# Side-chain swaps in a minibinder against a DUF2237 domain-containing protein

The binder covered a surface of this DUF2237 domain-containing protein made mostly of loops, where exposed aromatic rings sat among arginines and accessible backbone groups.

Target sequence: MSQTTEKPKALNVLGTTLESCCIDPMTGYWRDGYCRTANEDQGTHVVCAIMTQEFLDFTKSKGNDLTRPIPAYQFPGLKPGDKWCLCILRWLEAEKVGKAPKVSLKSTDDKALEYTTIELLQKYVVDE

Starting 64-residue minibinder: QLSQDRLYDIADEVLEELKKEGKKLTMKSITRKLKEKGVSKKDIKKIKQIPIDHQSPKYLKNDN

In silico complex, binder last:
């Protein structure tokens, strides 16, 4: 039986307490609404992003079909407008060709700064 | 050779079969099922990326 469930203390890319990304659909590597990560998260699901049709089409063309539900993985299938904790490498893959979605910096784990810069992420910030 | 949709279909079949058999959903068990189905090494690699892109840790353990 799990002990009391405390929110992991994590920082966002702004250096403040990581905020929830989305609970509907329920996102996060642990499906707890947070784009937090740990070593076992092989996809480094840290980028709280707002889906666009353009990104969904592009990432699908790269083998990452986010539009298709996969119930065994508690993955609901995404539509434009949905928020989701994206793999950092998949976000960067799209960014290289100008197709990256907008991001919430407050809800993006500071682990992202091991892969990119705050300056790059700020180019895609959503008005919060 | 196999289309992306077909790869996702095969992945879904493997996951469903493992669940029906009461087996854990691990990279090892998924890989074994794919080999039994005659899926090429190249396509197995693509299918194994799917859980990395979509995965919750509760459904994939590395049982080495």
């Amino acid at each position: 039986m799990s002990q009391t469930t405390e929110k992991p203390k994590a920082l966002n890319v702004l250096g403040t307490t990581l905020e929830s990304c989305c609970i509907d659909p329920m996102t996060g590597y642990w499906r707890d609404g947070y784009c937090r990560t740990a070593n076992e998260d092989q996809g480094t699901h840290v980028v709280c992003a707002i889906m666009t049709q353009e990104f969904l089409d592009f990432t699908k063309s790269k083998g990452n079909d986010l539009t298709r539900p996969i119930p065994a993985y508690q993955f609901p299938g995404l539509k434009p407008g949905d928020k989701w904790c994206l793999c950092i490498l998949r976000w960067l893959e799209a960014e290289k060709v100008g197709k990256a979605p907008k991001v919430s910096l407050k809800s993006t784990d500071d682990k992202a700064l091991e892969y990119t810069t705050i300056e790059l992420l700020q180019k895609y910030v959503v008005d919060e | 050779q196999l289309s992306q949709d077909r790869l996702y279909d095969i992945a879904d079949e493997v996951l469903e079969e493992l669940k029906k058999e009461g087996k854990k959903l691990t990279m090892k068990s998924i890989t074994r099922k794919l080999k039994e189905k005659g899926v090429s090494k190249k396509d197995i690699k693509k299918i194994k990326q799917i859980p990395i892109d979509h995965q919750s840790p509760k459904y994939l353990k590395n049982d080495n």

The binder's first helix lay along target residues 60–73, while its third helix and the following loop reached target Tyr29, His45, Tyr73 and Arg90. Each design modified the best one so far, called the working design. All structures, and all gains, losses and ties, were computational estimates rather than measurements.

## Ser56Pro

Binder Ser56 only grazed target Tyr29, Arg31, Tyr73 and Gln74. Against the starting design, Ser56Pro likely tied on binding. Proline also made little contact, and although neighboring contacts rearranged, the start remained the working design.

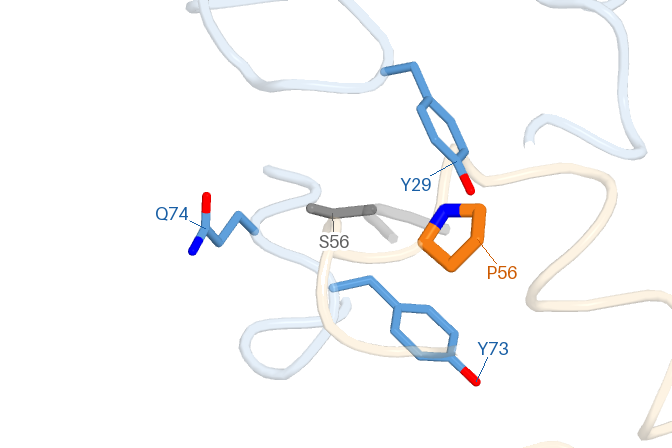
Ser56Pro near target Tyr29, Tyr73 and Gln74, with the old side chain gray, the new one orange and target residues blue. In every panel, a dashed line is a polar contact in that particular model; some don't hold up in repeat predictions, and the text doesn't count them.

## Pro57Gly

Binder Pro57 rested against target Tyr29 and Trp30. Pro57Gly made the predicted interaction much weaker. No reliable pose emerged, suggesting that this version of the loop depended on proline's packing or rigidity.

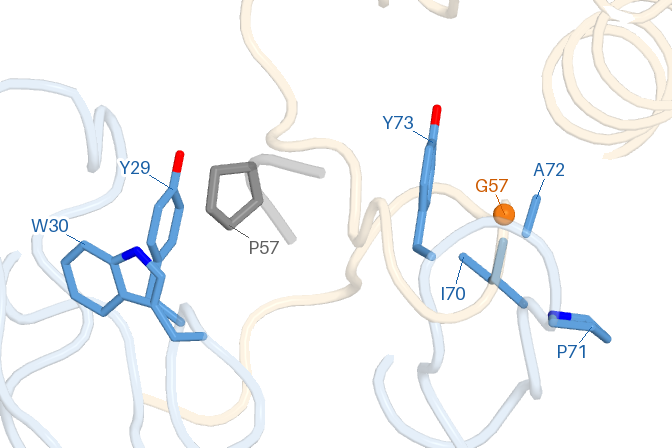
Pro57Gly laid onto the earlier pose, near target Tyr29, Trp30 and Tyr73.

## Leu60Tyr

Binder Leu60 leaned on target Tyr73. With Leu60Tyr, the modelled binder held the target about as firmly. Tyrosine lay against target Gln42 instead, apparently an even trade, and was not kept.

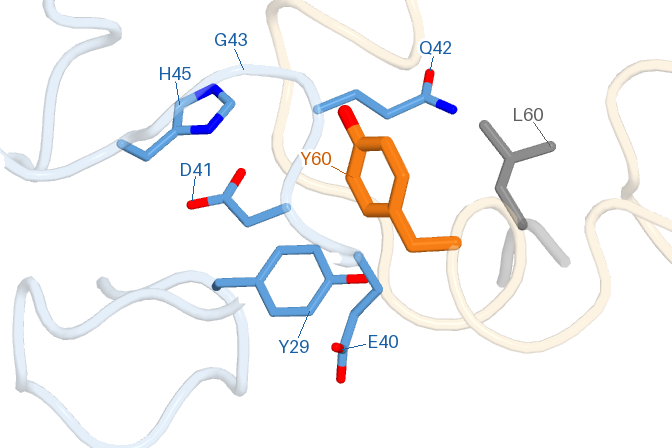
Leu60Tyr near target Tyr29, Gln42 and His45, with the old binder laid onto the new pose.

## Pro57Lys

This swap replaced the binder proline touching target Tyr29 and Trp30. Its computed effect was to reduce binding sharply. The binder could not be placed with confidence, and a flexible, charged chain was presumably a poor substitute for the compact ring.

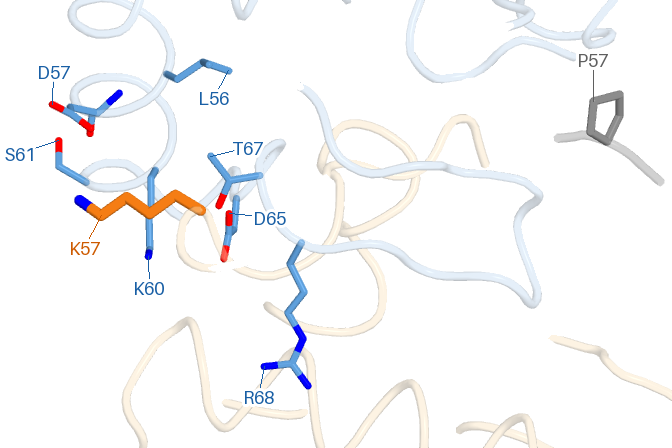
Pro57Lys laid onto the earlier pose, near target Lys60, Asp65 and Arg68.

## Tyr8Gln

Binder Tyr8, in the first helix, hydrogen-bonded to the backbone of target Gly63 and Asp65 and packed against Asp65, Arg68 and Ile70. Following Tyr8Gln, the binder was predicted to bind far more weakly. Its placement became uncertain. Glutamine can hydrogen-bond, but probably lacked the ring's reach and broad face.

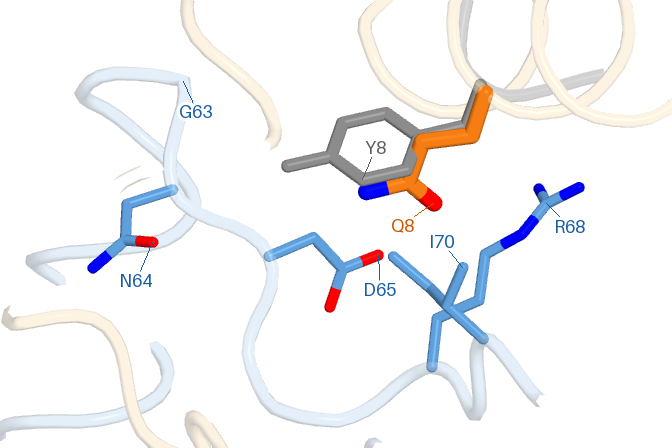
Tyr8Gln laid onto the earlier pose, near target Gly63, Asp65, Arg68 and Ile70.

## Pro57Ala

Here alanine replaced the binder proline beside target Tyr29 and Trp30. The substitution reduced predicted affinity. Alanine made no lasting contact, and new hydrogen bonds from binder Gln55 to target Gly28 and Arg31 apparently did not make up for the ring.

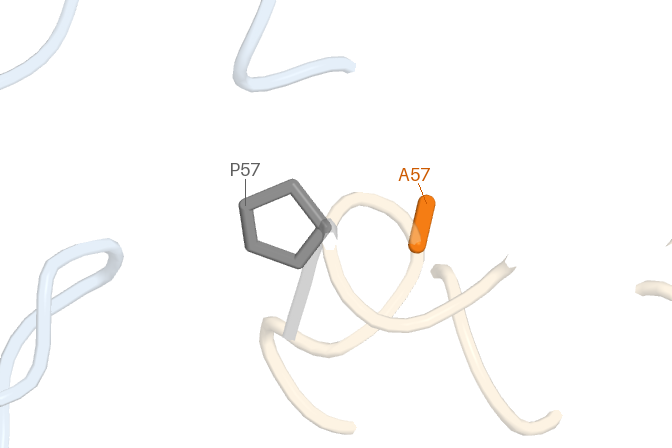
Pro57Ala with the old binder laid onto the new pose and no target residue close enough to draw.

## Tyr8Asp

This swap removed the binder ring spanning target Gly63, Asp65, Arg68 and Ile70. Against the working design, it likely lost heavily on binding. No dependable pose was found. Aspartate was probably too short, and would bring negative charge toward target Asp65.

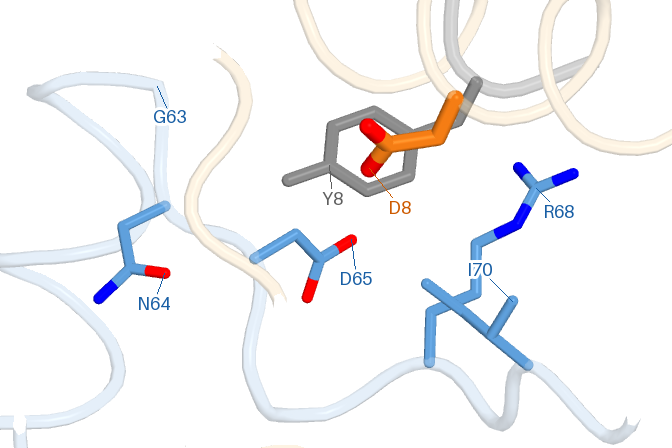
Tyr8Asp laid onto the earlier pose, near target Asp65, Arg68 and Ile70.

## Tyr8Arg/Gln49Arg

Arginines replaced binder Tyr8, seated on target Asp65, Arg68 and Ile70, and binder Gln49, which brushed target Arg90. The pair made the modelled interaction much weaker, leaving no trustworthy pose. Losing tyrosine could have sufficed, though each new charge might also have met a target arginine.

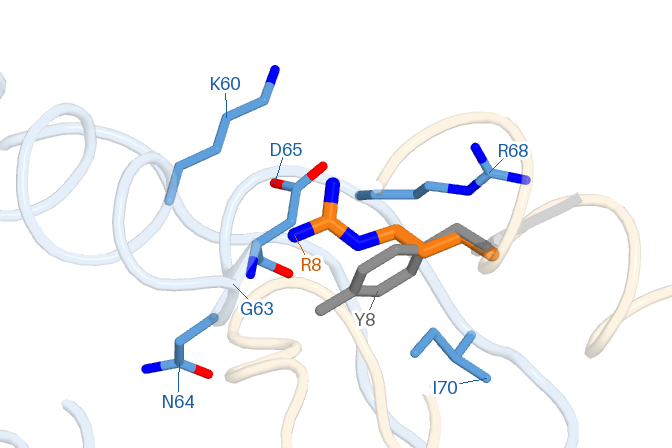
Tyr8Arg laid onto the earlier pose, near target Asp65, Arg68 and Ile70.

## Asp53Thr

Binder Asp53, in the third helix, formed a salt bridge with target Arg90, touched Asn64 and hydrogen-bonded through its backbone to His45. With Asp53Thr, the binder was predicted to hold the target much less firmly. The pose shifted, and threonine only hydrogen-bonded to Asn64, suggesting that the negative charge had helped position the binder.

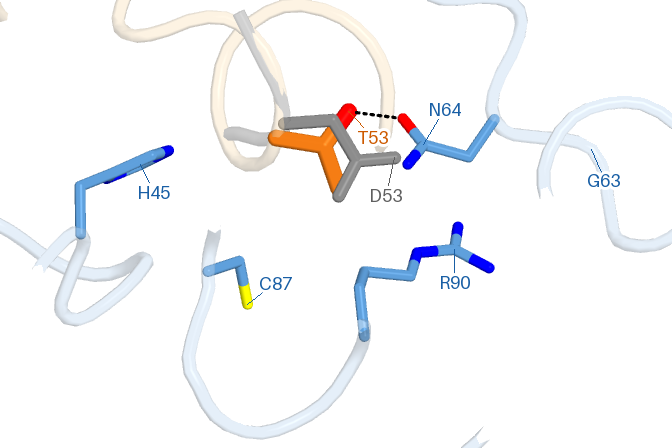
Asp53Thr near target His45, Asn64 and Arg90.

## Gln55Gly

Binder Gln55, at the start of the loop, packed against and hydrogen-bonded to target Tyr29. What Gln55Gly did to computed binding was improve it. The glycine backbone hydrogen-bonded to target Arg31 and His45, perhaps because dropping the side chain let it turn and approach more closely. This became the working design.

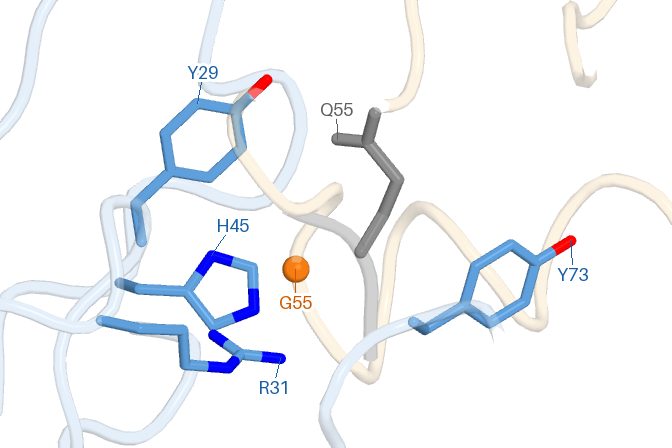
Gln55Gly near target Tyr29, Arg31 and His45.

## Ile50Arg

Binder Ile50, in the third helix, lightly touched target Ile70 and Tyr73. Following Ile50Arg, the binder was expected to bind far more weakly. Arginine packed on Ile70 but sat near the positive target Arg68, and binder Tyr8 lost its hydrogen bond to the target Asp65 backbone. Repulsion or disturbed helix packing could have been responsible.

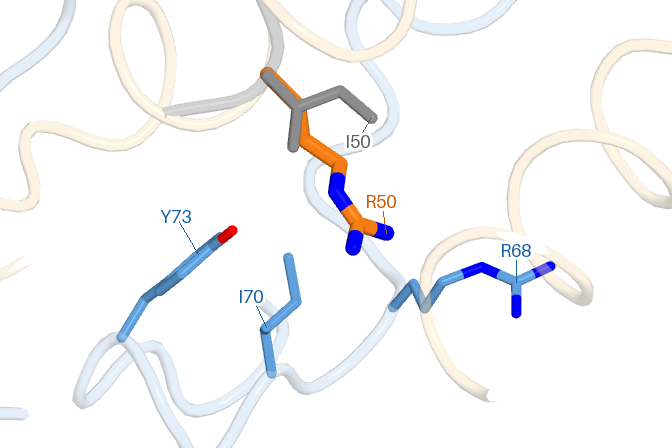
Ile50Arg near target Arg68, Ile70 and Tyr73.

## His54Arg

Binder His54 lay against target Ile70 and Phe75 and hydrogen-bonded to Arg31 and the Asp65 backbone. His54Arg was roughly neutral for predicted affinity. Arginine kept those bonds, added one to target Asn64 and packed against Leu66, Tyr73 and Phe75. It seemed to fill the same role, so histidine stayed.

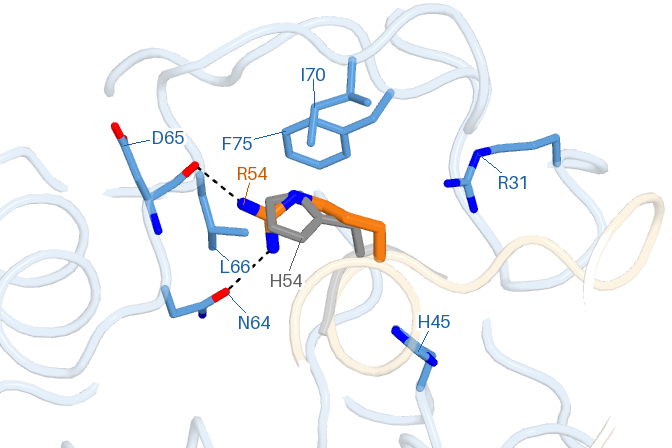
His54Arg near target Arg31, Asn64, Asp65 and Phe75.

## Ser56Asn/Tyr59His

In the binder's loop, Ser56 skimmed target Tyr29 and Tyr59 rested on target Gln74. Against the working design, the pair likely tied on binding. Asparagine packed against Tyr29 and histidine against target Trp30, apparently an equivalent arrangement. Neither was retained.

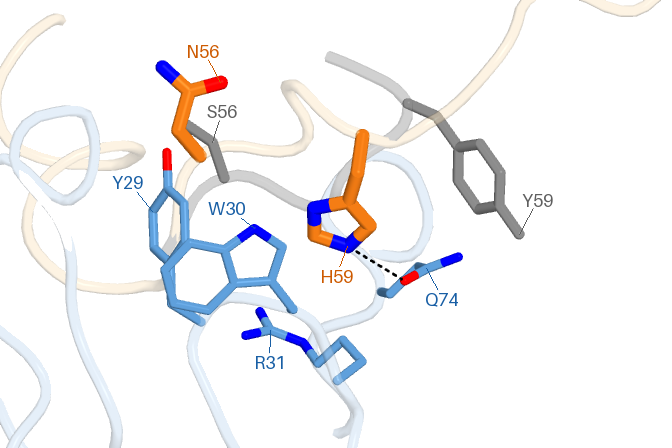
Ser56Asn/Tyr59His near target Tyr29, Trp30 and Gln74.

## Ile52His

Binder Ile52 packed against target Gln42, with its backbone hydrogen-bonded to target His45. Ile52His made the predicted interaction weaker. Histidine preserved both contacts and added a hydrogen bond to Gln42, so the contacts did not explain the loss.

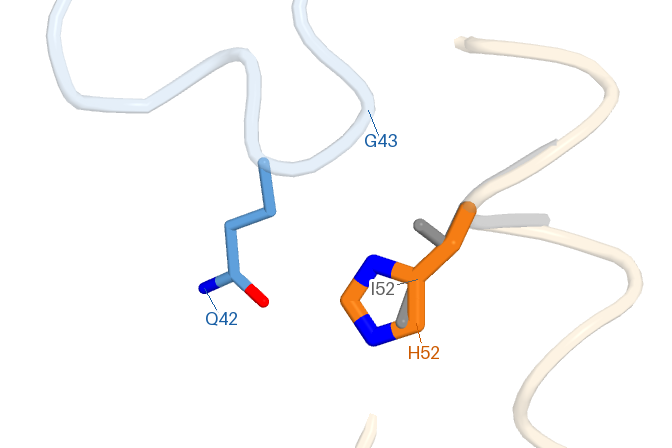
Ile52His near target Gln42 and Gly43.

## Gln49Met

Binder Gln49 made only glancing contact with target Arg90. With Gln49Met, the modelled binder held the target much less firmly. It had no convincing pose, a change that so slight a contact could not account for.

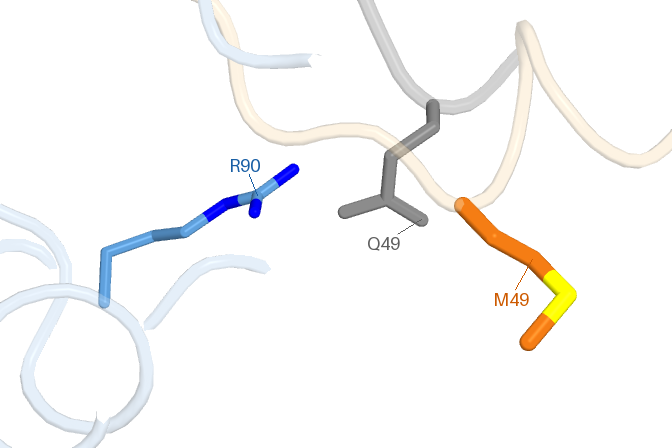
Gln49Met laid onto the earlier pose, near target Arg90.

## Pro57Gly

With Gly55 in place, binder Pro57 lay against target Tyr73 and Gln74. The computed effect of Pro57Gly here was to improve binding. Glycine made a backbone-to-backbone hydrogen bond with target Tyr29. The same swap had been very costly beside Gln55, so Gly55 had probably rerouted the loop into a shape that suited glycine. The working design now carried both glycines.

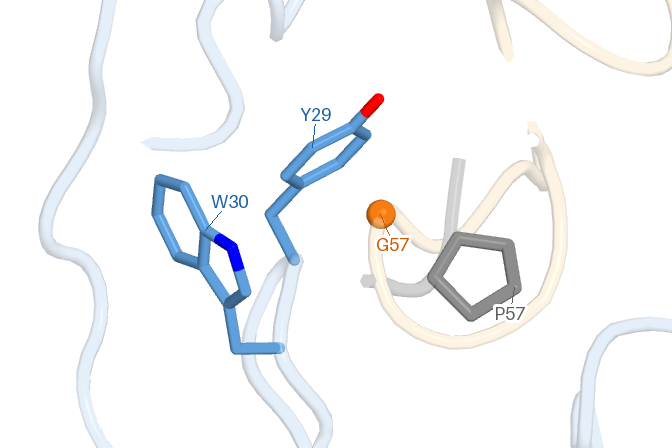
Pro57Gly near target Tyr29 and Trp30, with the old binder laid onto the new pose.

## Pro51Asn/Asp53Glu

Binder Pro51 touched target Tyr73, while binder Asp53 contacted target His45, Asn64 and Arg90. Following both swaps, the binder was predicted to bind more strongly. Asparagine still packed on Tyr73 and added a hydrogen bond to it. Glutamate kept the His45 bond and Arg90 salt bridge, and packed against target Cys87 and Arg90.

Elsewhere, the backbone of binder Asp5 gained a hydrogen bond to target Arg68, while binder Asp12 lost its salt bridge there. Either swap could have driven the gain, and both were carried forward.

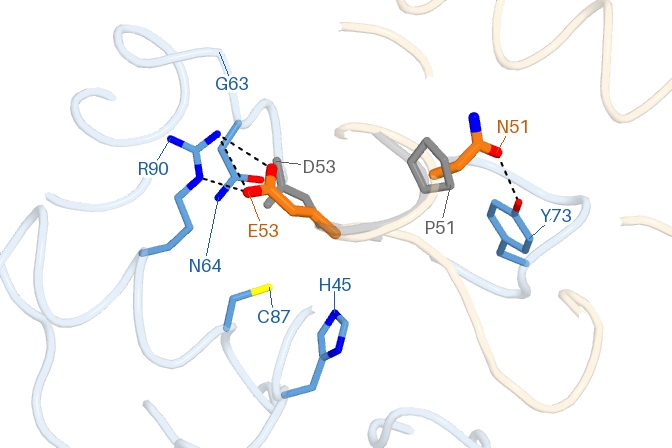
Pro51Asn/Asp53Glu near target His45, Tyr73, Cys87 and Arg90.

## Asp5Phe

Binder Asp5 sat near the similarly charged target Asp65, with its backbone bonded to target Arg68. Asp5Phe left predicted affinity essentially unchanged. Phenylalanine packed against Arg68, and relief from repulsion may have offset the lost hydrogen bond. Aspartate stayed.

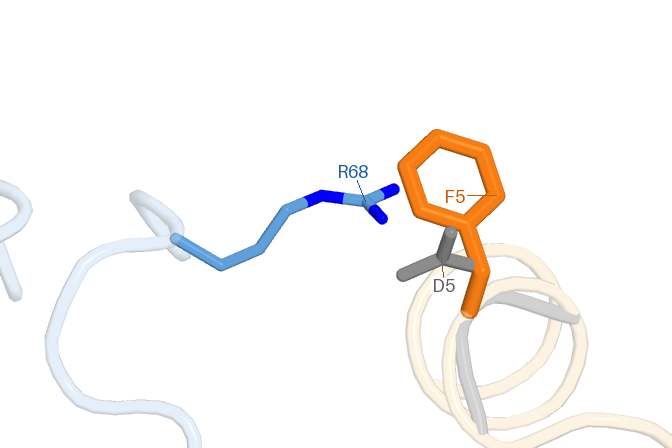
Asp5Phe beside target Arg68.

## Ile50Pro

Binder Ile50 just reached target Ile70. Against the working design, Ile50Pro likely lost badly on binding. No credible pose remained. Proline can disrupt a helix, and since arginine was also costly, isoleucine may have supported the binder's own fold.

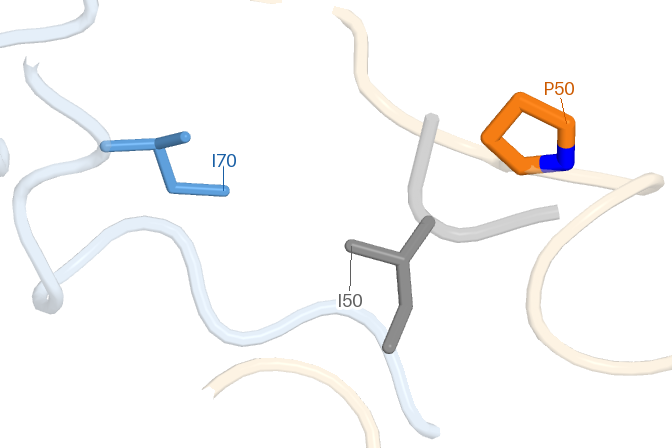
Ile50Pro laid onto the earlier pose, near target Ile70.

## The best design and what this target wants

The best design carried Pro51Asn/Asp53Glu/Gln55Gly/Pro57Gly. It had a confidently modelled interface and was predicted to bind far better than the start.

Final sequence: QLSQDRLYDIADEVLEELKKEGKKLTMKSITRKLKEKGVSKKDIKKIKQINIEHGSGKYLKNDN

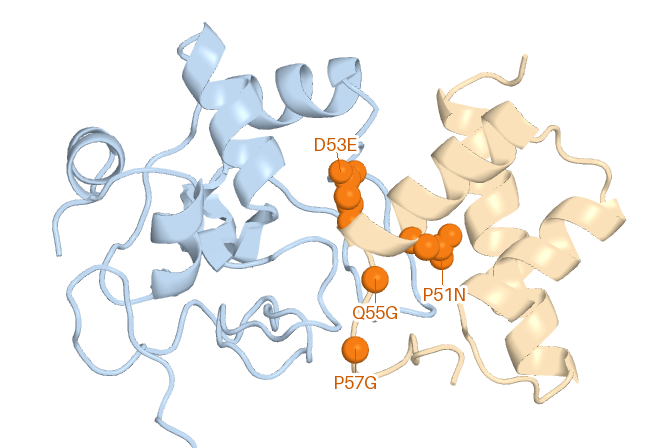
The final complex, with the target pale blue, the binder pale orange and side chains that differ from the start as orange spheres.

The predictions favored tyrosine at binder position 8, combining packing with hydrogen bonds to the target backbone, and an acidic residue at 53 facing target Arg90. Glutamate there did best together with Asn51 against target Tyr73. Binder position 54 accepted histidine or arginine, both able to hydrogen-bond while lying against target Phe75.

In the binder's loop, the models favored glycine at 55 and, only with that in place, at 57, apparently letting the backbone meet the target around Tyr29. Binder positions 5, 56, 59 and 60 tolerated the swaps tried.

The predictions argued against replacing binder Tyr8, removing the charge at 53, or changing Pro57 while Gln55 remained. They also favored keeping binder Gln49, Ile50 and Ile52, even though the first two hardly touched the target.